# Mutating an antibody Fv against a bacterial TPR protein

The target is a bacterial TPR repeats containing protein: MLVKLSFAELMLTARPGDKNICRKIVRLTKGIENKKPVHAALLIYKARAMRGLGILYAARETLAGALRRRKALTEELIRTLRYERVLVYEELGKPKRARSELEKLCAEDPEYKDVAARLGL

The starting Fv, with heavy (HC) and light (LC) chains each numbered sequentially: VH: EVQLVQSGAEVKKPGESLKISCKGSGYTFTNYKLSWVRQMPGKGLEWMGFIDPGDLDPNYAPSFQGQVTISADKSISTAYLQWSSLKASDTAMYYCARPGVAGKKKGKGSWGQGTLVTVSS VL: DIQMTQSPSSLSASVGDRVTITCRASQSVLDFLAWYQQKPGKAPKLLIYAADILQSGVPSRFSGSGSGTDFTLTISSLQPEDFATYYCQQKFSPPLTFGQGTKVEIK

The predicted pose of the binder on its target:
């Protein structure tokens, strides 16, 4: 798990839009359990890779699955999963759902990432 | 503003029980995990565990498992740290903490003011 | 458990100096790393979260950098009020371990 996480982190940081890298990451993360923080982190990279490939419904389902098991997750991981879901909703053409999630994130931390800017604040 | 207000200092003898409190305000208490942190005299910070006040399910650091009880009463937005039998080595400052949120001038980050517990014969 | 190791354990510096404190995790914590300042007799104060995001109200002379396993807190021009102990904490996976602390003393 740790080797997979390091690889996904390094490669998507270096080549964020590279479809070959995205395909490798989706393959690398096939069948990942959803029990520990490391699994949730891998599912974030899986969803990012799926977005890079344009398979947006699969990305949404991946994030929904990760968010169903919050017990072991830190608030920072949960907030990251929710932010990734905003990006998926935007790309799916669901601006009302994206804005609803953004408003919740912004209410929790207006300085989190670019949530205020995305709301036009 | 997010505020965490802790119960007052305690002076106890070995073998006595103790329950200290941390009252949260300015946020939805059940939406965020709350941590307890120990600082022994002259020492660094030690994460003891957190509780999800939504389902009242604590997670302990291994060295604190079985040594303390973390609990919460969501009806009064209050978390607790409890000992059934104090030891002299429990002498420390105890902080409650919540994940950070942007707040201008109110609240001292996401930390309570601390509760000093002194256990001596 | 993820072990967090700070360097140095203590340092002395003059007002105006650039101070650098490092924090190393035993495994990747992504960017889920916080920095705290603690003055004697007071609760810790959050300075930096998510490795490099400055908390509101914290002076801009503080900055954070790093990801994965290696993280740095920098004070660009040390001020008298920066005398304190500094801690890193990983916020990726329980137990949410702290570094051992770095005491900064003003000469």
């Amino acid at each position: 798990m740790l080797v997979k996480l390091s690889f996904a982190e390094l490669m998507l940081t270096a080549r964020p839009g590279d479809k070959n890298i995205c395909r490798k990451i989706v393959r690398l993360t096939k069948g990942i359990e959803n029990k520990k923080p490391v699994h949730a982190a891998l599912l974030i990279y899986k969803a990012r890779a799926m977005r890079g490939l344009g398979i947006l419904y699969a990305a949404r389902e991946t994030l929904a699955g990760a968010l169903r098991r919050r017990k072991a997750l830190t608030e920072e991981l949960i907030r990251t999963l929710r932010y990734e879901r905003v990006l998926v909703y935007e790309e799916l053409g669901k601006p009302k759902r994206a804005r609803s999630e953004l408003e919740k994130l912004c209410a929790e931390d207006p300085e989190y990432k670019d949530v205020a800017a995305r709301l036009g604040l | 503003e997010v505020q965490l207000v802790q119960s007052g200092a305690e002076v106890k003898k070995p073998g006595e029980s103790l329950k200290i409190s941390c009252k949260g305000s300015g946020y939805t208490f059940t939406n965020y995990k709350l941590s307890w942190v120990r600082q022994m005299p002259g020492k660094g910070l030690e994460w003891m565990g957190f509780i999800d006040p939504g389902d009242l399910d604590p997670n302990y650091a291994p060295s604190f498992q079985g040594q303390v009880t973390i609990s919460a009463d969501k009806s009064i937005s209050t978390a607790y740290l409890q000992w059934s039998s104090l030891k002299a080595s429990d002498t420390a400052m105890y902080y409650c903490a919540r994940p950070g949120v942007a707040g201008k001038k109110k609240g001292k980050g996401s930390w309570g003011q601390g509760t000093l517990v002194t256990v001596s014969s | 458990d993820i072990q967090m190791t700070q360097s140095p354990s203590s340092l002395s510096a003059s007002v105006g100096d650039r101070v650098t404190i490092t924090c190393r995790a035993s495994q990747s914590v992504l960017d889920f790393l916080a920095w705290y300042q603690q003055k004697p007799g007071k609760a810790p104060k959050l300075l930096i979260y998510a490795a490099d995001i400055l908390q509101s109200g914290v002076p801009s002379r503080f900055s954070g950098s790093g990801s994965g396993t290696d993280f740095t807190l920098t004070i660009s021009s040390l001020q008298p009020e920066d005398f304190a102990t500094y801690y890193c904490q990983q916020k990726f996976s329980p137990p949410l371990t702290f570094g051992q602390g770095t005491k900064v003393e003003i000469k």

Every structure and effect described here comes from computational prediction, not from measurement.

## HC Lys33→Ser

Problem: Can a short hydroxyl side chain replace this CDR-H1 lysine?

Solution: The mutation is expected to hurt. Serine keeps the backbone hydrogen bond to target Glu75 but loses lysine's bond to the target Leu73 backbone, probably for lack of reach.

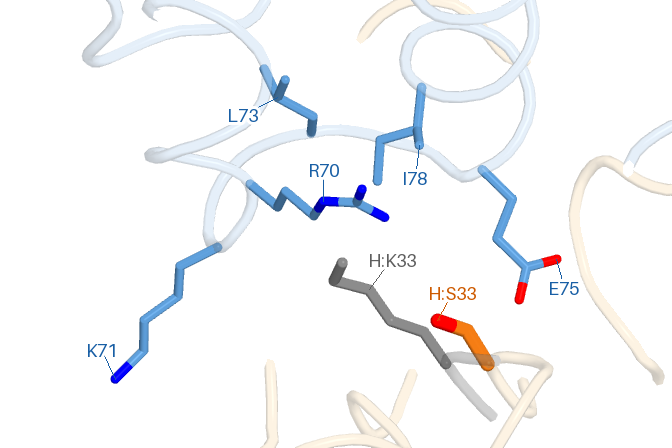
HC Lys33→Ser, with the old side chain gray, the new one orange, and target residues including Leu73 and Glu75 blue. In every panel, a dashed line is a polar contact in that particular model; only those that persist from model to model count as bonds in the text.

## HC Lys33→Arg

Problem: What about arginine in the same place?

Solution: This variant is a better predicted binder and becomes the parent sequence. Arginine hydrogen-bonds to the target backbone at Lys71 as well as Leu73, although the bond to Glu75 drops away. Its long side chain and branched donor group plausibly suit these backbone carbonyls.

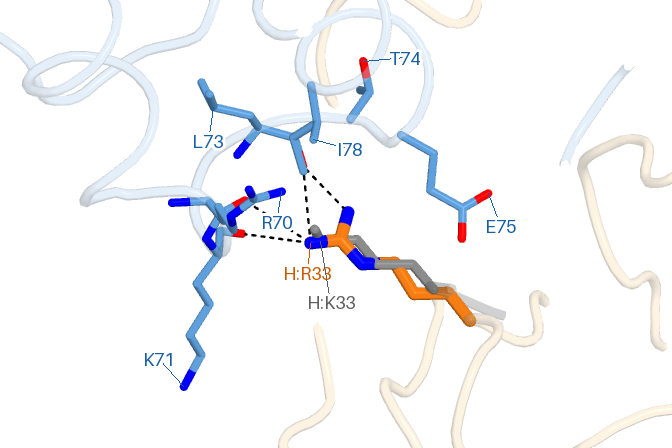
HC Lys33→Arg beside target Lys71, Leu73 and Glu75.

## LC Phe92→Gly

Problem: What follows from removing this CDR-L3 side chain?

Solution: Removal is predicted to be severely damaging. Phenylalanine rests against a hydrophobic patch formed by target Pro37, Val38, Ala41 and Leu77. Glycine has nothing to cover it with, and the complex cannot be modelled reliably.

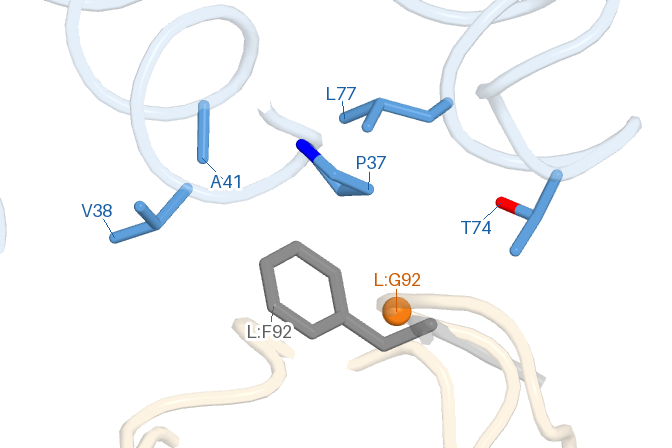
LC Phe92→Gly with target Pro37, Val38, Ala41 and Leu77.

## LC Ser28→Gly + LC Leu30→Phe + LC Lys91→Arg

Problem: How do these CDR-L1 and CDR-L3 mutations fare together?

Solution: They give a poorer predicted binder. LC Phe30 adds target Leu5, Glu9 and Ala41 to leucine's contact with Tyr45, and LC Arg91 preserves the salt bridge to target Glu76. LC Gly28, however, loses the hydrogen bond to target Glu9. The trial isolates no single cause.

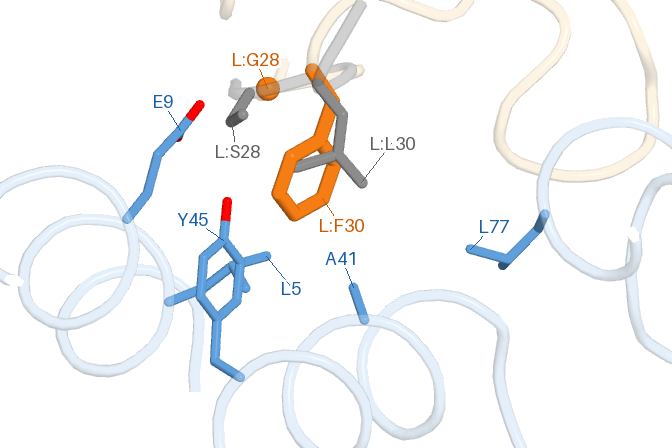
LC Leu30→Phe + LC Ser28→Gly near target Leu5, Glu9 and Tyr45.

## HC Gly103→Ala

Problem: Does an added methyl group in CDR-H3 matter?

Solution: It is predicted to be neutral, so the parent sequence stands. Glycine only grazes target Ala107 through Pro110, and alanine finds no lasting contact.

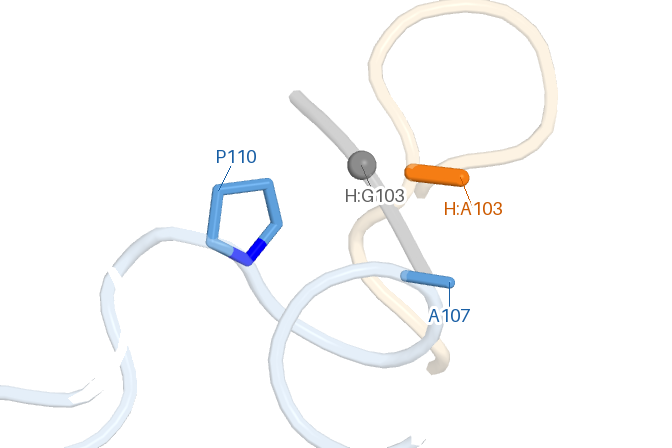
HC Gly103→Ala near target Ala107 and Pro110.

## LC Lys91→Ser

Problem: What happens when CDR-L3 gives up this positive charge?

Solution: The mutation is predicted to be tolerated but is not kept. A hydrogen bond replaces the salt bridge to target Glu76, and the backbone bond to target Thr74 survives. The charge itself appears dispensable.

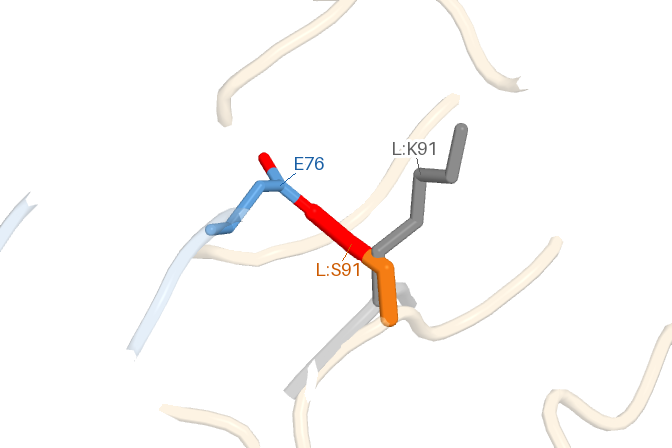
LC Lys91→Ser beside target Glu76.

## HC Ala102→Leu

Problem: How does CDR-H3 take a larger hydrophobic residue?

Solution: Leucine is expected to make little difference, and alanine stays. Both lie against target Glu108, though leucine loses the hydrogen bond between their backbones.

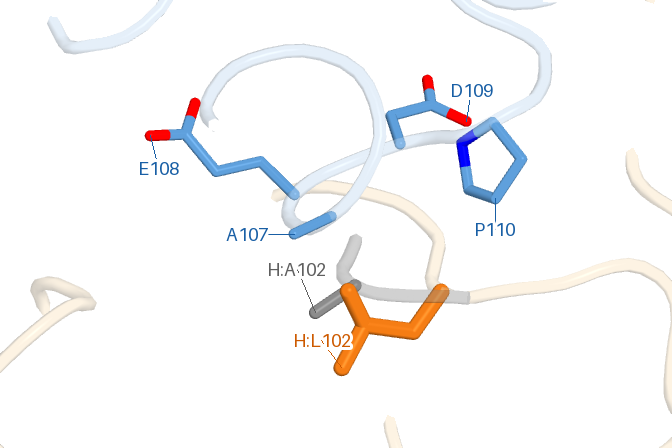
HC Ala102→Leu near target Glu108 and Asp109.

## LC Ser28→Gln + LC Phe32→Tyr + LC Lys91→Val

Problem: What if two CDR-L1 residues grow while one in CDR-L3 shrinks?

Solution: The combination is predicted to be strongly deleterious. The original residues engage target Glu9, Thr74, Glu76 and Leu77. The variant has no dependable placement, so its contacts cannot explain the loss.

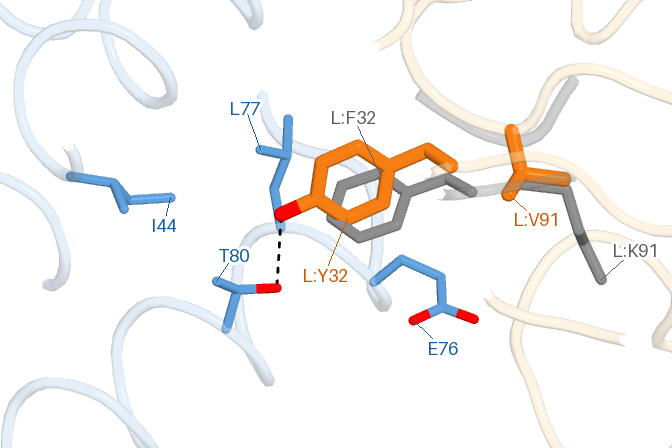
LC Phe32→Tyr + LC Lys91→Val with target Glu76, Leu77 and Thr80.

## HC Asp55→Thr + LC Asp31→Tyr + LC Lys91→His

Problem: What comes of replacing charged residues in CDR-H2, CDR-L1 and CDR-L3?

Solution: The result is a poorer predicted binder. HC Thr55 makes no stable contact, LC Tyr31 gains a hydrogen bond to target Thr80, and LC His91 trades the target Glu76 salt bridge for a hydrogen bond. Contacts lost elsewhere, with target Glu9, Asp109 and Glu111, may outweigh the gains.

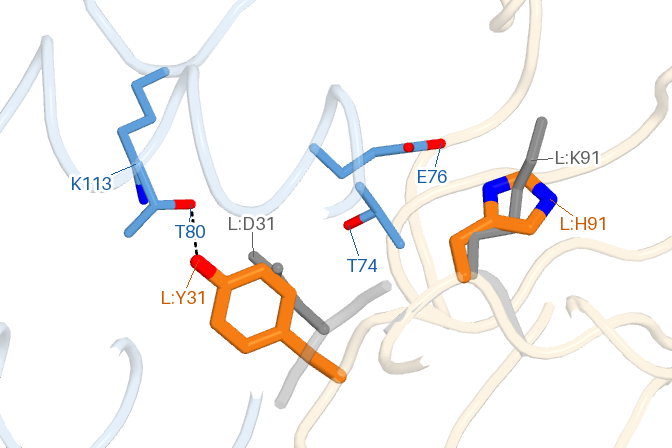
LC Lys91→His + LC Asp31→Tyr near target Glu76, Thr80 and Lys113.

## HC Tyr32→Gln + HC Ala102→Val + LC Phe92→Leu

Problem: What if CDR-H1 and CDR-L3 each lose a ring while CDR-H3 gains a valine?

Solution: This is expected to hurt badly. LC Leu92 reaches only Leu77 of the target's hydrophobic patch, HC Val102 loosens from target Glu108, and HC position 32 stays peripheral. The uncovered patch is a likely contributor, given the glycine result there.

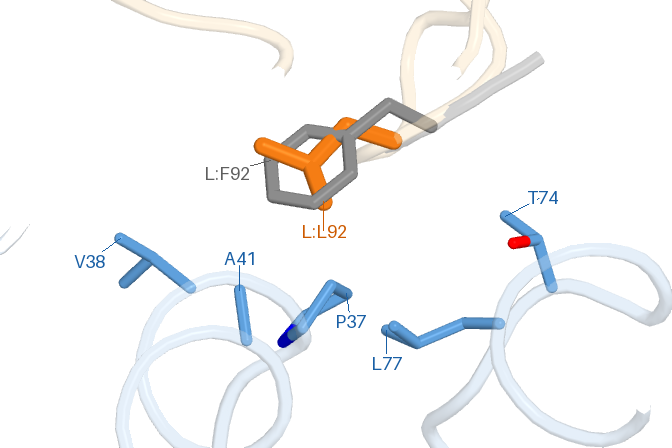
LC Phe92→Leu with target Pro37, Val38, Ala41 and Leu77.

## LC Phe92→Thr

Problem: Can a small, branched side chain serve here?

Solution: Threonine makes a far poorer predicted binder, with no trustworthy model of the complex. It is probably too short and polar to span the target from Pro37 to Leu77 as the ring does.

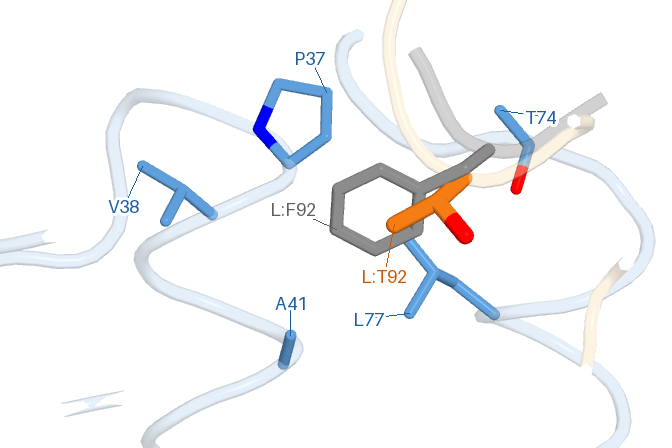
LC Phe92→Thr facing target Pro37, Val38, Ala41 and Leu77.

## HC Asp55→Ser

Problem: How much does this CDR-H2 carboxylate contribute?

Solution: Its removal is predicted to be neutral and is not adopted. Aspartate merely brushes target Lys71 in this parent sequence, and serine has no consistent partner.

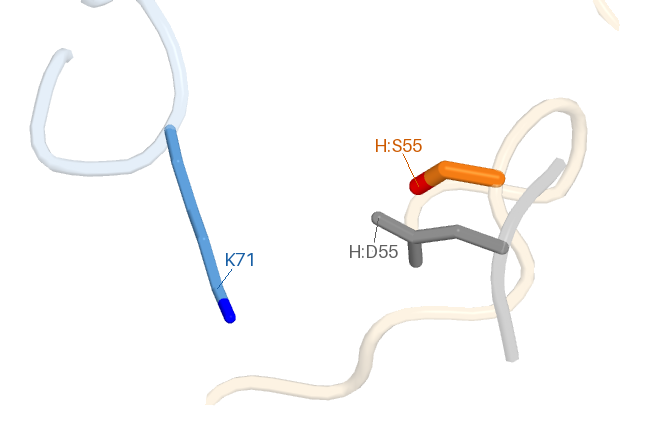
HC Asp55→Ser near target Lys71.

## HC Lys104→Arg + LC Phe32→Trp + LC Tyr49→Asp

Problem: How does a trial spanning CDR-H3, CDR-L1 and the framework turn out?

Solution: It is predicted to be highly damaging, and no reliable arrangement emerges. In the parent sequence, HC Lys104 has no firm contact, LC Phe32 meets target Glu76 and Leu77, and LC Tyr49 hydrogen-bonds to target Asp109. Crowding by tryptophan or repulsion between aspartates could be responsible.

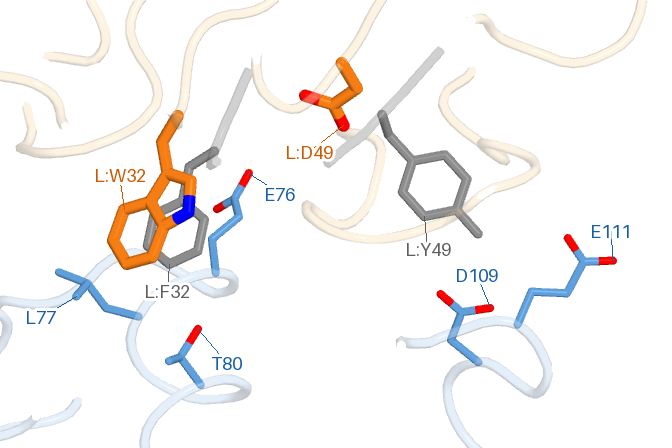
LC Phe32→Trp + LC Tyr49→Asp with target Glu76, Leu77 and Asp109.

## HC Pro99→Ser + HC Gly100→Ser + LC Gln55→Arg

Problem: What do two CDR-H3 serines and a CDR-L2 arginine do?

Solution: They are predicted to be highly advantageous, and all enter the parent sequence. The original residues make little or no contact. Now HC Ser99 hydrogen-bonds to target Glu75, HC Ser100 to target Arg79, and LC Arg55 forms salt bridges with target Asp109 and Glu111, while LC Tyr49 releases Asp109. Polar partners plausibly suit this charged surface, but no mutation can be credited alone.

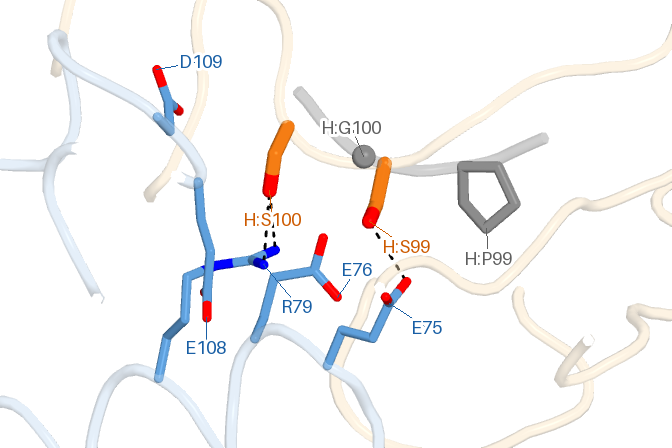
HC Pro99→Ser + HC Gly100→Ser near target Glu75, Arg79 and Asp109.

## LC Phe32→Val

Problem: What happens when this CDR-L1 ring gives way to valine?

Solution: The mutation is predicted to be beneficial and joins the parent sequence. Valine keeps contact with target Glu76 but gives up Leu77 and Thr80. Meanwhile LC Ser28 meets target Leu5 and regains a hydrogen bond to target Glu9, suggesting that the smaller residue lets the loop settle differently.

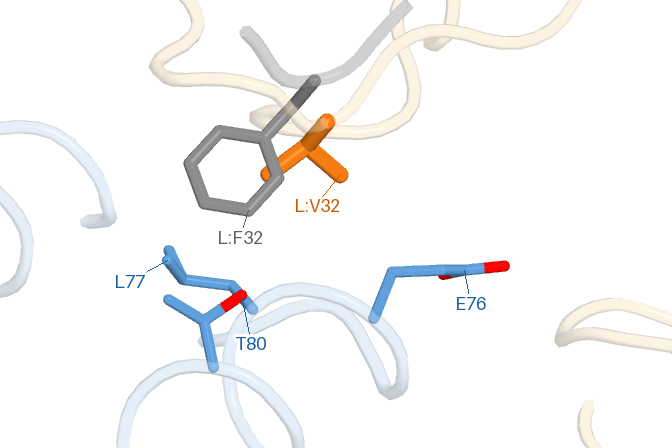
LC Phe32→Val beside target Glu76, Leu77 and Thr80.

## HC Tyr32→His + HC Ser100→Ile + HC Ala102→Gly

Problem: What is the effect of reshaping CDR-H1 and CDR-H3 together?

Solution: The set is predicted to be neutral, leaving the parent sequence unchanged. Glancing contacts become hydrogen bonds, from HC His32 to target Glu75 and from the HC Ile100 backbone to target Glu76, while HC Gly102 stays marginal. The contacts do not reveal why no benefit follows.

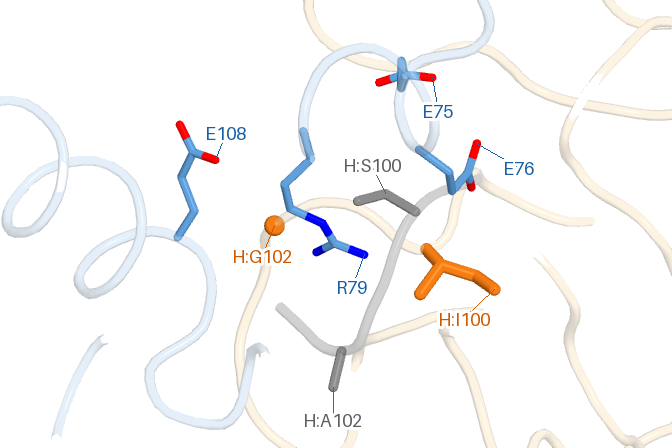
HC Ser100→Ile + HC Ala102→Gly near target Glu76, Arg79 and Glu108.

## LC Ser93→Met

Problem: Does a longer side chain at this CDR-L3 position change anything?

Solution: Methionine is predicted to be tolerated, without advantage, so serine stays. Either residue sits against target Pro37, and the extra length finds no new partner.

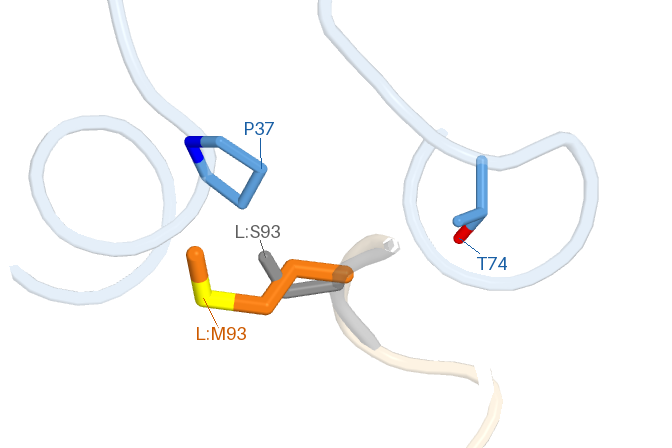
LC Ser93→Met beside target Pro37 and Thr74.

## HC Lys33→Arg + HC Pro99→Ser + HC Gly100→Ser + LC Phe32→Val + LC Gln55→Arg

The best design carries these mutations and is a far better predicted binder than the start, with a confidently modelled interface: VH: EVQLVQSGAEVKKPGESLKISCKGSGYTFTNYRLSWVRQMPGKGLEWMGFIDPGDLDPNYAPSFQGQVTISADKSISTAYLQWSSLKASDTAMYYCARSSVAGKKKGKGSWGQGTLVTVSS VL: DIQMTQSPSSLSASVGDRVTITCRASQSVLDVLAWYQQKPGKAPKLLIYAADILRSGVPSRFSGSGSGTDFTLTISSLQPEDFATYYCQQKFSPPLTFGQGTKVEIK

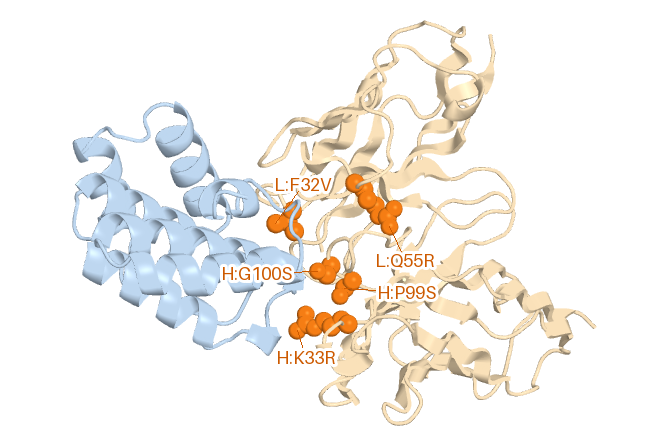
The final complex, with the target pale blue, the binder pale orange and the mutated side chains as orange spheres.

What does this target want from a binder? The predictions favor phenylalanine at LC 92, covering target Pro37, Val38, Ala41 and Leu77, and arginine at HC 33, reaching the target backbone at Lys71 and Leu73. At LC 32 they prefer compact valine to phenylalanine, while LC 91 accepts lysine or serine as a polar partner for target Glu76.

They also favor HC Ser99, HC Ser100 and LC Arg55 as a group, although of their new contacts only the HC Ser99 bond to target Glu75 persists in the final model. Around these positions, HC Asp55 and HC Asp57 pair with target Lys71, LC Ser28 with target Glu9, and LC Tyr49 with target Asp109.

The predictions argue against small residues at LC 92 or HC 33. Larger rings at LC 32 and an acid at LC 49 are also suspect, though they appear only in combinations. Extra contacts alone do not guarantee a better predicted binder.